User: The target is a DUF1904 domain-containing protein from Mollicutes.

Target sequence: MPIIKFSGLEKEQVNQFSKNIQTIAELVKADPKNIFVIWENSEVFVTEPSTKPIYVTVEWMARPDKEQLLADFIVDYFKDYSQKVWVFFTDVNSKLYAHRKKLG

Starting antibody Fv, with heavy (HC) and light (LC) chains each numbered sequentially: VH: QVQLVQSGAEVKKPGSSVKVSCKASGGTLTLYVVNWVRQAPGQGLEWMGGILVVLDKTNYAQKFQGRVTITADKSTSTAYMELSSLRSEDTAVYYCARESIVKGINPSDKVVWGQGTTVTVSS VL: QSVLTQPPSASGTPGQRVTISCSGSSSIMEKFLVNWYQQLPGTAPKLLIYDDDERGSGVPDRFSGSKSGTSASLAISGLQSEDEADYYCAAVDNLGVYSVFGGGIKLTVL

The two are predicted to dock like this:
């Protein structure tokens, strides 16, 4: 159930990335309905702005066996645009609530 | 630009095996399927099998099941196809092709073909 | 025989529009995406069309792909003599691990 948040991109770049939700779900063995792609309308400032930096945070259950796969997917997707893609994972404890229920 | 560089031509005896390599120069194979496709003289393209490298997941055409083995080494960006129990009708040019599983990428990276490897099987 | 069916040959004259077909079972054509390849004599195949209708790198817009029902089509408008080649359709599953090729079609430009 990854929640994937992008900073340093235009909305349309993130929208186009989201067309990969089904593929990501198959690769990490997740339900595609539980994958969220979020555009954070924010800029990333670095000492080398020509690298077109992208900062990615992923809120996910502890899936160390799948983290490299998802990170590599994101890096590969943006490889012709950016020279600096950083992906950071945050383990989500069972604190998800939806439909008046605790879901995990 | 990424190039798929295949191993050199081979001449083989019936009953032997051949192992063809396919190295991605200037790129990786991890998020790609590597397909092996052969073409006998004067014939069409024939899919033999493929591997989704990141998952180490293979599929083989039924015609080649039991004779073909496809593997990949992510660390060297190299895929291999081994065909055993060779016969004269296995004489062909063998191609590898790398196809991205990622949607919305640069079209030049979607599919890249190797140069082909000629395998001749003769007595 | 091939799982995908193509006519063995087609022809046209310069400037005309030619449509090359590829048909398969509903289980393949409804679930799989279609690629089209051009092969000139003595060369490796070249990607023309992927994901049913997307043009490959450097492919002129006079080449177009479509898929409807159990059939896929490659259309070539403004036919030129250099379009004389063999053309293959291929069906690829979502992750691309399973692929099948049509028998190919030889296009002659008269």
């Amino acid at each position: 159930m990854p929640i994937i948040k992008f900073s340093g991109l235009e909305k349309e770049q993130v929208n186009q990335f989201s067309k990969n939700i089904q593929t990501i779900a198959e690769l990490v063995k997740a339900d595609p309905k539980n994958i969220f792609v979020i555009w954070e309308n924010s800029e990333v400032f670095v000492t080398e702005p020509s690298t077109k930096p992208i900062y990615v945070t992923v809120e996910w259950m502890a899936r160390p066996d799948k983290e490299q796969l998802l990170a590599d997917f994101i890096v590969d997707y943006f490889k012709d645009y950016s020279q600096k893609v950083w992906v950071f994972f945050t383990d989500v404890n069972s604190k998800l609530y939806a439909h008046r229920k605790k879901l995990g | 630009q990424v190039q798929l560089v295949q191993s050199g031509a081979e001449v083989k005896k019936p009953g032997s095996s051949v192992k063809v390599s396919c190295k991605a120069s200037g790129g990786t194979l991890t998020l790609y399927v590597v397909n092996w496709v052969r073409q006998a003289p004067g014939q069409g393209l024939e899919w033999m099998g493929g591997i989704l490298v990141v998952l180490d997941k293979t599929n083989y055409a039924q015609k080649f099941q039991g004779r073909v083995t496809i593997t990949a080494d992510k660390s060297t960006s190299t895929a291999y196809m081994e065909l055993s129990s060779l016969r004269s009708e296995d004489t062909a040019v063998y191609y590898c092709a790398r196809e991205s599983i990622v949607k919305g990428i640069n079209p030049s990276d979607k599919v890249v073909w190797g140069q082909g490897t000629t395998v001749t099987v003769s007595s | 025989q091939s799982v995908l069916t193509q006519p063995p040959s087609a022809s046209g004259t310069p400037g005309q529009r030619v449509t090359i077909s590829c048909s398969g079972s509903s289980s393949i054509m409804e679930k799989f995406l279609v690629n089209w390849y051009q092969q000139l004599p003595g060369t490796a195949p070249k990607l023309l069309i992927y994901d049913d209708d997307e043009r490959g790198s450097g492919v002129p817009d006079r080449f177009s792909g479509s898929k409807s029902g159990t059939s896929a089509s490659l259309a070539i408008s403004g036919l030129q003599s250099e379009d004389e080649a063999d053309y293959y359709c291929a069906a690829v599953d979502n992750l691309g691990v399973y692929s099948v090729f049509g028998g190919g079609i030889k296009l002659t430009v008269l």

Reply: Every structure and outcome here is a computed prediction, and none comes from an experiment.

User: Can the HC K103L variant out-bind the starting design?

Reply: Yes, it is predicted to, and it becomes the parent for further mutations. Both residues at this CDR-H3 position rest against target N20 and hydrogen-bond to it through the backbone. Elsewhere, HC N106 gains a hydrogen bond to target D80, LC N94 loses one to target E26, and LC L95 replaces HC I101 against target T23. No single contact clearly explains the gain.

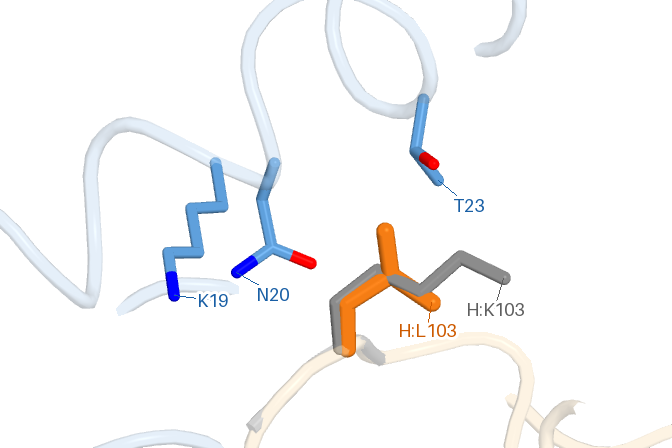
HC K103L beside target K19, N20 and T23, with the old side chain gray, the new one orange and target residues blue. Each close-up shows one of several predicted models, with close polar atoms joined by dashes; the discussion ignores those that don't recur across predictions.

User: Were the binder to carry LC L95Y, how would it fare?

Reply: Likely far worse than the parent. The CDR-L3 leucine lies against target T23 and E26, whereas tyrosine only grazes E26 and L27. The bond from HC N106 to target D80 also disappears. The ring may be too bulky to settle against this helix.

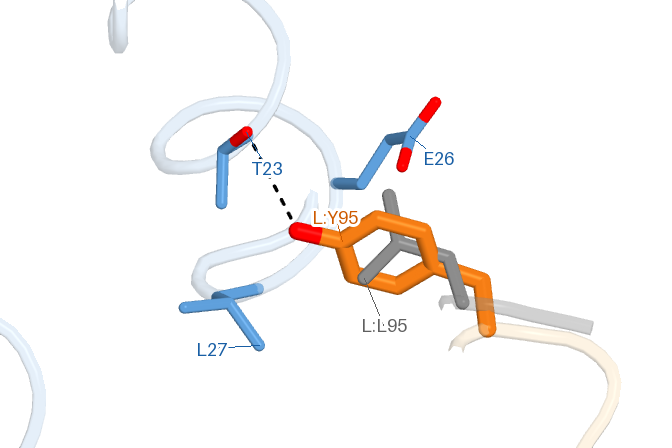
LC L95Y beside target T23, E26 and L27.

User: Summarise the binding consequence of LC L95I.

Reply: Predicted binding is about unaltered, so the parent stays. Isoleucine keeps target E26 and trades T23 for L27, while HC L31 picks up target D72 and HC N106 leans on target D80. An aliphatic side chain of the same size seems an adequate substitute.

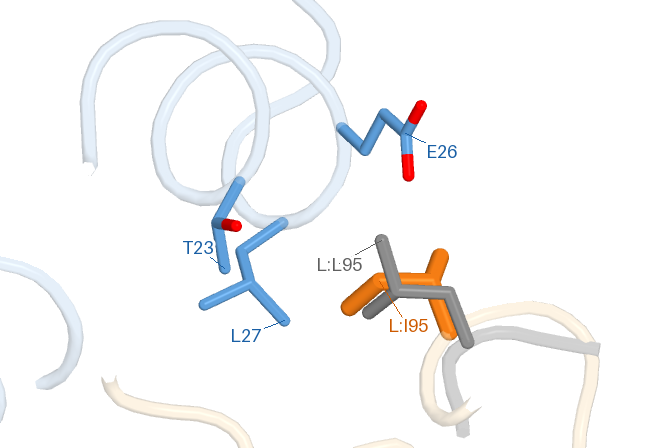
LC L95I beside target T23, E26 and L27.

User: Is HC L31Y expected to enhance or reduce affinity?

Reply: It is expected to reduce it. In CDR-H1, tyrosine keeps leucine's contacts with target F73 and D76, adds L27 and L69, and hydrogen-bonds to the F73 backbone. These extra contacts don't explain the loss, though burying a hydroxyl can cost more than its hydrogen bond repays.

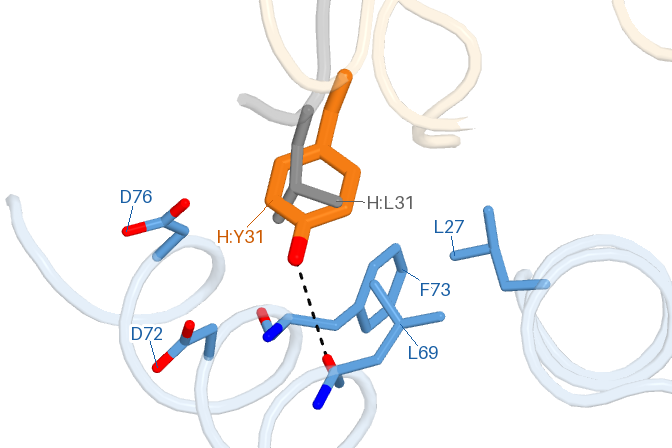
HC L31Y among target L27, L69, D72, F73 and D76.

User: Can HC L31I + HC D109W out-bind the parent?

Reply: No, it is predicted to fall far short. HC I31 holds target D76 but loses F73. In CDR-H3, tryptophan lies against target K79 and D80, giving up aspartate's salt bridge to K79. Losing either the hydrophobic contact or the charge pair could hurt, and this variant cannot separate them.

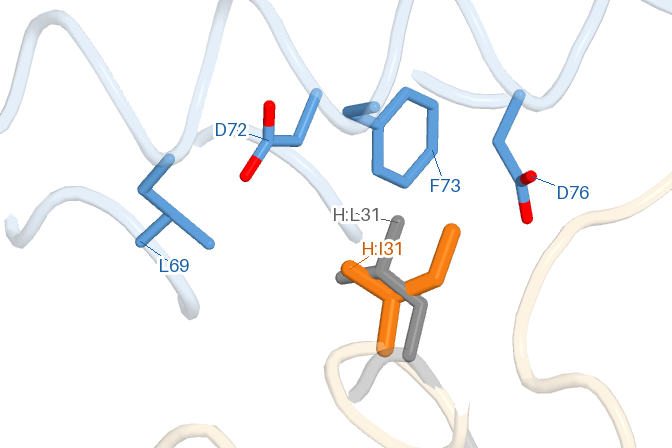
The HC L31I mutation of this pair, with target L69, D72, F73 and D76.

User: How would the binder fare with LC L95K?

Reply: Likely worse than the parent. Lysine forms a salt bridge with target E26 but lacks leucine's contact with T23. A charge pair must compete with water, and here it apparently fails to make up for the lost nonpolar packing.

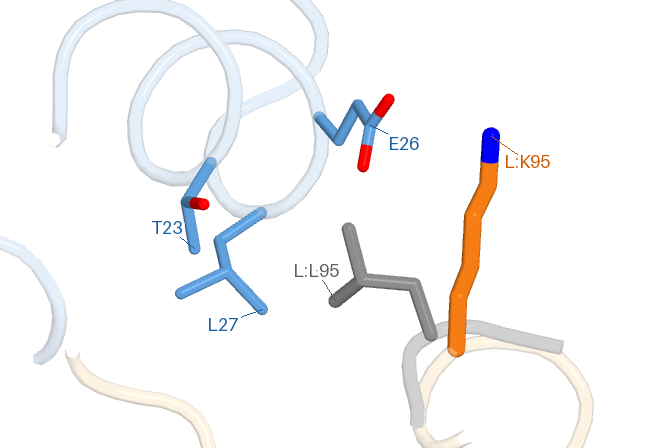
LC L95K beside target T23, E26 and L27.

User: Summarise the effect of HC L31I alone.

Reply: Predicted binding is reduced. Isoleucine meets target D72 and F73, where leucine meets F73 and D76, so branching next to the backbone may fit less well. The drop is smaller than with HC L31I + HC D109W, suggesting that the tryptophan adds its own penalty in that pair.

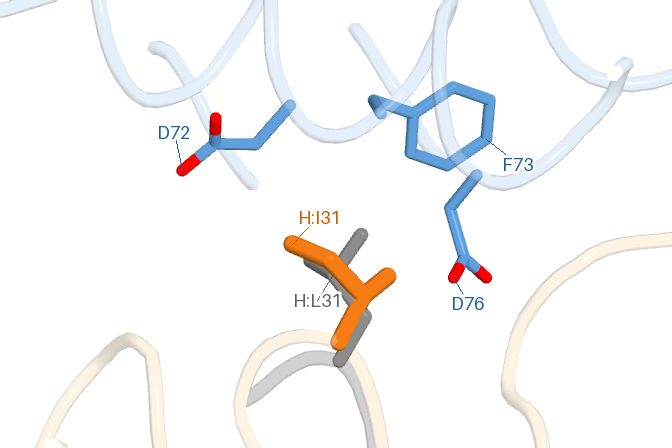
HC L31I beside target D72, F73 and D76.

User: Is HC I105L expected to raise or lower affinity?

Reply: It is expected to lower it. This CDR-H3 isoleucine has no consistent target contact in the parent. Leucine reaches target Y77, but HC L103 stops packing against target N20. The new contact may come at the expense of the loop's fit elsewhere.

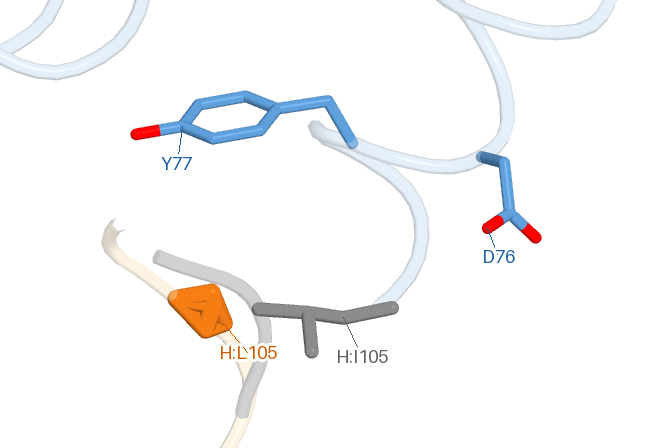
HC I105L beside target D76 and Y77.

User: Can HC L31V + HC Y32W bind more tightly than the parent?

Reply: No, its predicted binding is far weaker. In the parent, HC L31 sits against target F73 and D76, and HC Y32 hydrogen-bonds to target K79. The variant cannot be placed reliably on the target, so its contacts are unknown and neither mutation can be singled out.

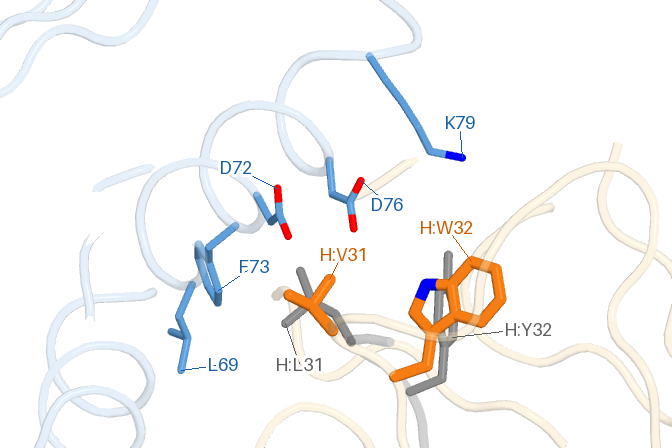
HC L31V + HC Y32W with target L69, D72, F73, D76 and K79.

User: Were the binder to carry HC L103V, how would it compare?

Reply: Likely on par with the parent, which is retained. Valine preserves the packing and backbone hydrogen bond with target N20 and adds K19, while HC N106 loses its bond to target D80. A bond made through the backbone plausibly leaves some freedom in the side chain.

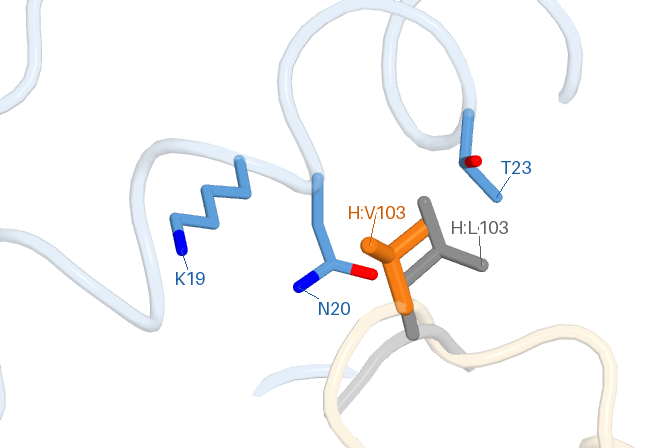
HC L103V beside target K19, N20 and T23.

User: What is the binding consequence of HC I101H + HC G104F?

Reply: Predicted binding is greatly reduced. Histidine gives up isoleucine's packing against target L27 and only brushes T23. Phenylalanine, replacing a glycine that skims target Y77, makes just glancing contact with D76, Y77 and K79. The binder shifts, and HC Y32, V54 and V102 lose target K79, L69 and F73, respectively. Either CDR-H3 mutation could be responsible.

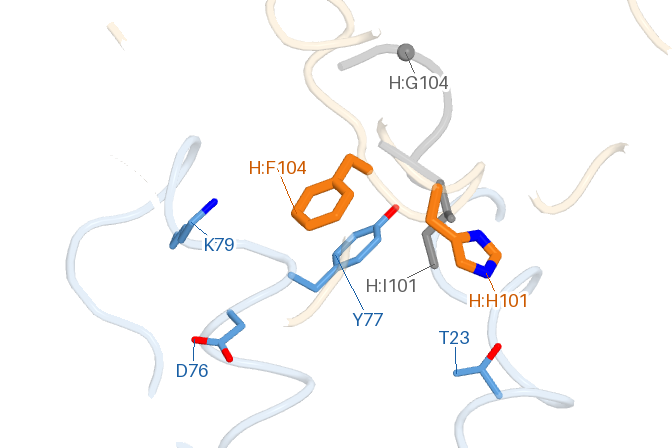
HC I101H + HC G104F near target T23, D76, Y77 and K79, with the parent overlaid on the variant's pose.

User: Is HC L31M + HC L55H expected to be affinity-enhancing or affinity-reducing?

Reply: It is expected to be reducing. Methionine retains target F73 and D76 and adds D72. Histidine, in CDR-H2, keeps the contact with target L27 and hydrogen-bonds to its backbone. However, HC V54 loses target L69 and HC I101 loses target L27. That lost hydrophobic packing may outweigh the additions, though neither mutation is isolated.

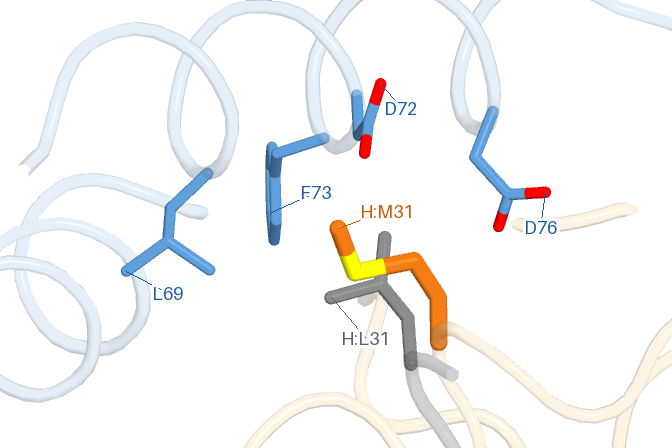
The HC L31M mutation of this pair, with target L69, D72, F73 and D76.

User: Can HC L31E + LC L95T out-bind the parent?

Reply: No, it falls far short in the prediction. One replaced leucine contacts target F73 and D76, the other T23 and E26, and no dependable model shows what takes over. Glutamate might be repelled by target D72 and D76, and threonine might be too small, but both ideas are conjecture.

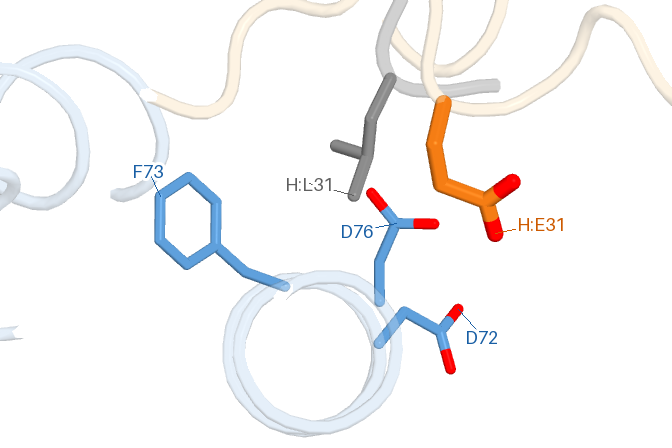
The HC L31E mutation of this pair, with target D72, F73 and D76.

User: How would HC I105P fare against the target?

Reply: Likely level with the parent, so it is not carried forward. Proline lightly touches target Y77, where isoleucine has no stable contact. HC L31 gains target D72, and HC N106 loses its bond to target D80. The loop appears to tolerate proline's rigidity without benefiting.

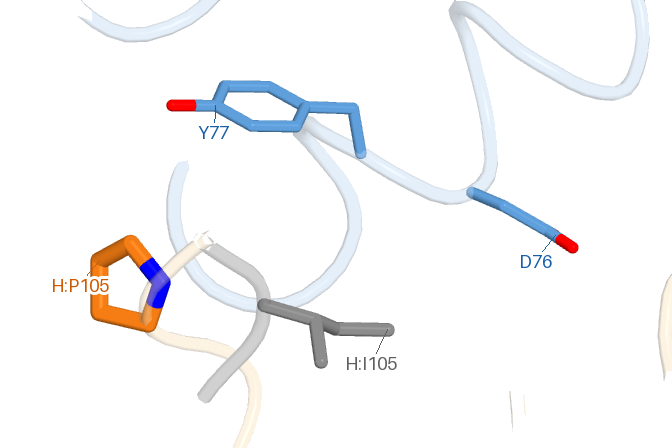
HC I105P beside target D76 and Y77.

User: Summarise what LC L95Q does to binding.

Reply: Computed binding is reduced. Glutamine stays against target E26 but loses T23, as lysine does. Since isoleucine ties and tyrosine fares much worse, this site seems to prefer a medium-sized aliphatic residue that reaches T23 or L27 as well as E26.

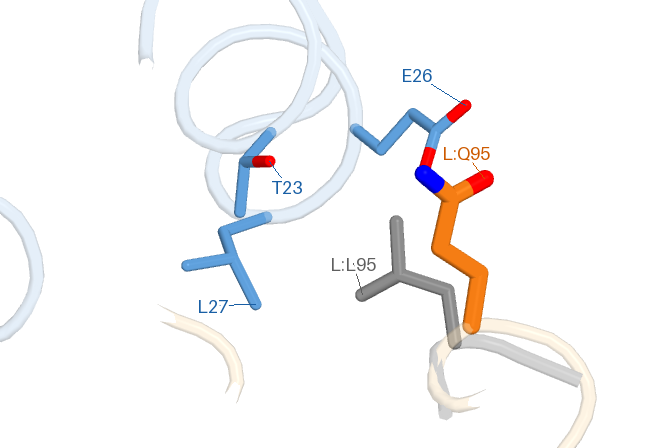
LC L95Q beside target T23, E26 and L27.

User: Is HC V102M + HC L103K expected to enhance or reduce affinity?

Reply: It is expected to enhance it greatly, and this variant becomes the parent. In CDR-H3, methionine keeps valine's contacts with target F73 and Y77 and extends to D76. Lysine rests against target K19 and retains the backbone bond to N20. HC G104 gains a backbone hydrogen bond to target Y77, and HC I101 regains target T23.

Because HC L103K restores the starting residue, only HC V102M separates this variant from the start, which ranks below the outgoing parent. That points to methionine, whose longer, flexible chain may fit the aromatic patch more closely.

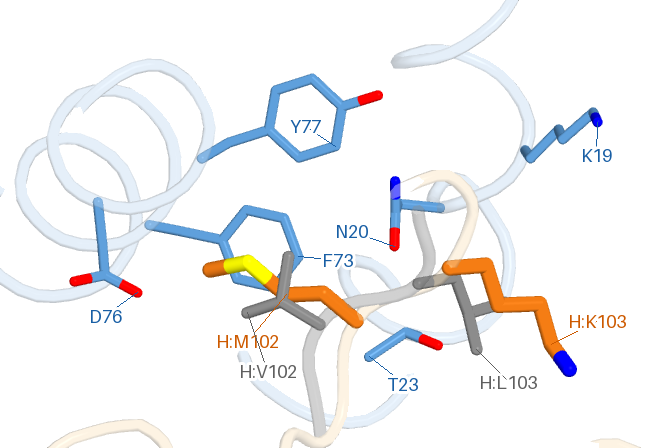
HC V102M + HC L103K among target K19, N20, T23, F73, D76 and Y77.

User: Can HC L31V + HC Y32N out-bind this new parent?

Reply: No, it is predicted to fall short. Valine touches target D72, F73 and D76, just as leucine now does. The shorter asparagine loses tyrosine's hydrogen bond to target K79 and scarcely reaches D76. That loss is a plausible cause, but valine may also contribute, given the result for the similarly branched isoleucine.

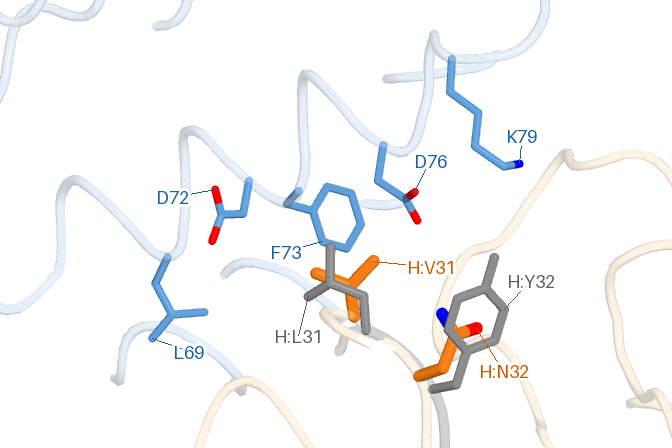
HC L31V + HC Y32N with target L69, D72, F73, D76 and K79.

User: Were the binder to carry HC L31F, how would it fare?

Reply: Likely better than the parent, and the mutation is kept. Phenylalanine holds target D72, F73 and D76 and adds L69, which HC V54 gives up. A nonpolar ring seems to suit the surface around target L69 and F73. Tyrosine's poorer showing may reflect its hydroxyl, although that variant has a different parent.

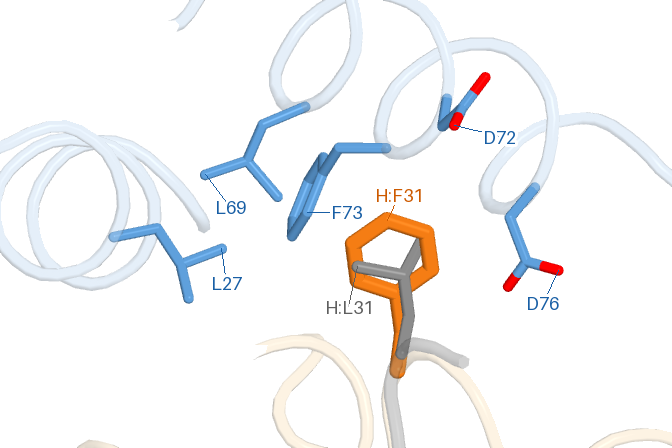
HC L31F among target L27, L69, D72, F73 and D76.

User: Which design is best overall?

Reply: The one carrying HC L31F + HC V102M, which is predicted to bind far better than the start and has a confidently modelled interface.

Its sequence: VH: QVQLVQSGAEVKKPGSSVKVSCKASGGTLTFYVVNWVRQAPGQGLEWMGGILVVLDKTNYAQKFQGRVTITADKSTSTAYMELSSLRSEDTAVYYCARESIMKGINPSDKVVWGQGTTVTVSS VL: QSVLTQPPSASGTPGQRVTISCSGSSSIMEKFLVNWYQQLPGTAPKLLIYDDDERGSGVPDRFSGSKSGTSASLAISGLQSEDEADYYCAAVDNLGVYSVFGGGIKLTVL

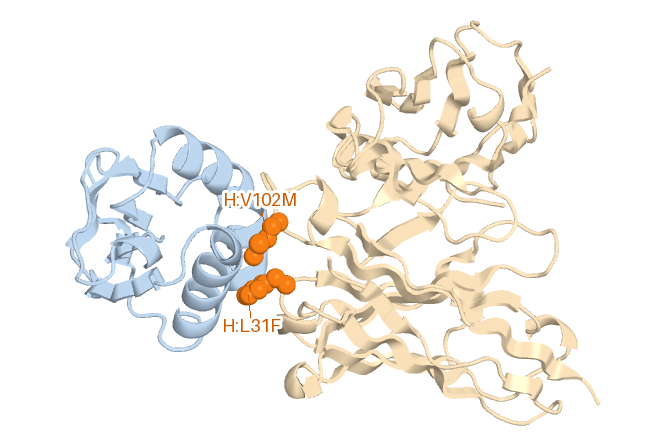
The whole final complex, with the target pale blue, the binder pale orange and side chains that differ from the start as orange spheres.

User: What does this target want from a binder?

Reply: The predictions favor nonpolar packing against two helical stretches. Along target L69 to Y77, they prefer phenylalanine at HC 31 and methionine at HC 102. Around target T23, E26 and L27, they favor leucine or isoleucine at LC 95, alongside the aliphatic HC L55 and HC I101.

Polar contacts complete the modelled interface. HC Y32 hydrogen-bonds to target K79, HC D109 forms a salt bridge with it, and the backbones of HC 103 and HC G104 bond to target N20 and Y77. HC 103 accepts several side chains: leucine and valine do well beside HC V102, but only lysine is modelled beside HC M102.

The predictions disfavor tyrosine or isoleucine at HC 31, leucine at HC 105, and polar or bulky residues at LC 95. Replacing HC Y32, L55, I101, G104 or D109 also looks risky, though that evidence comes from paired mutations. An added hydrogen bond or salt bridge does not by itself improve predicted binding, especially when nonpolar packing is lost in exchange.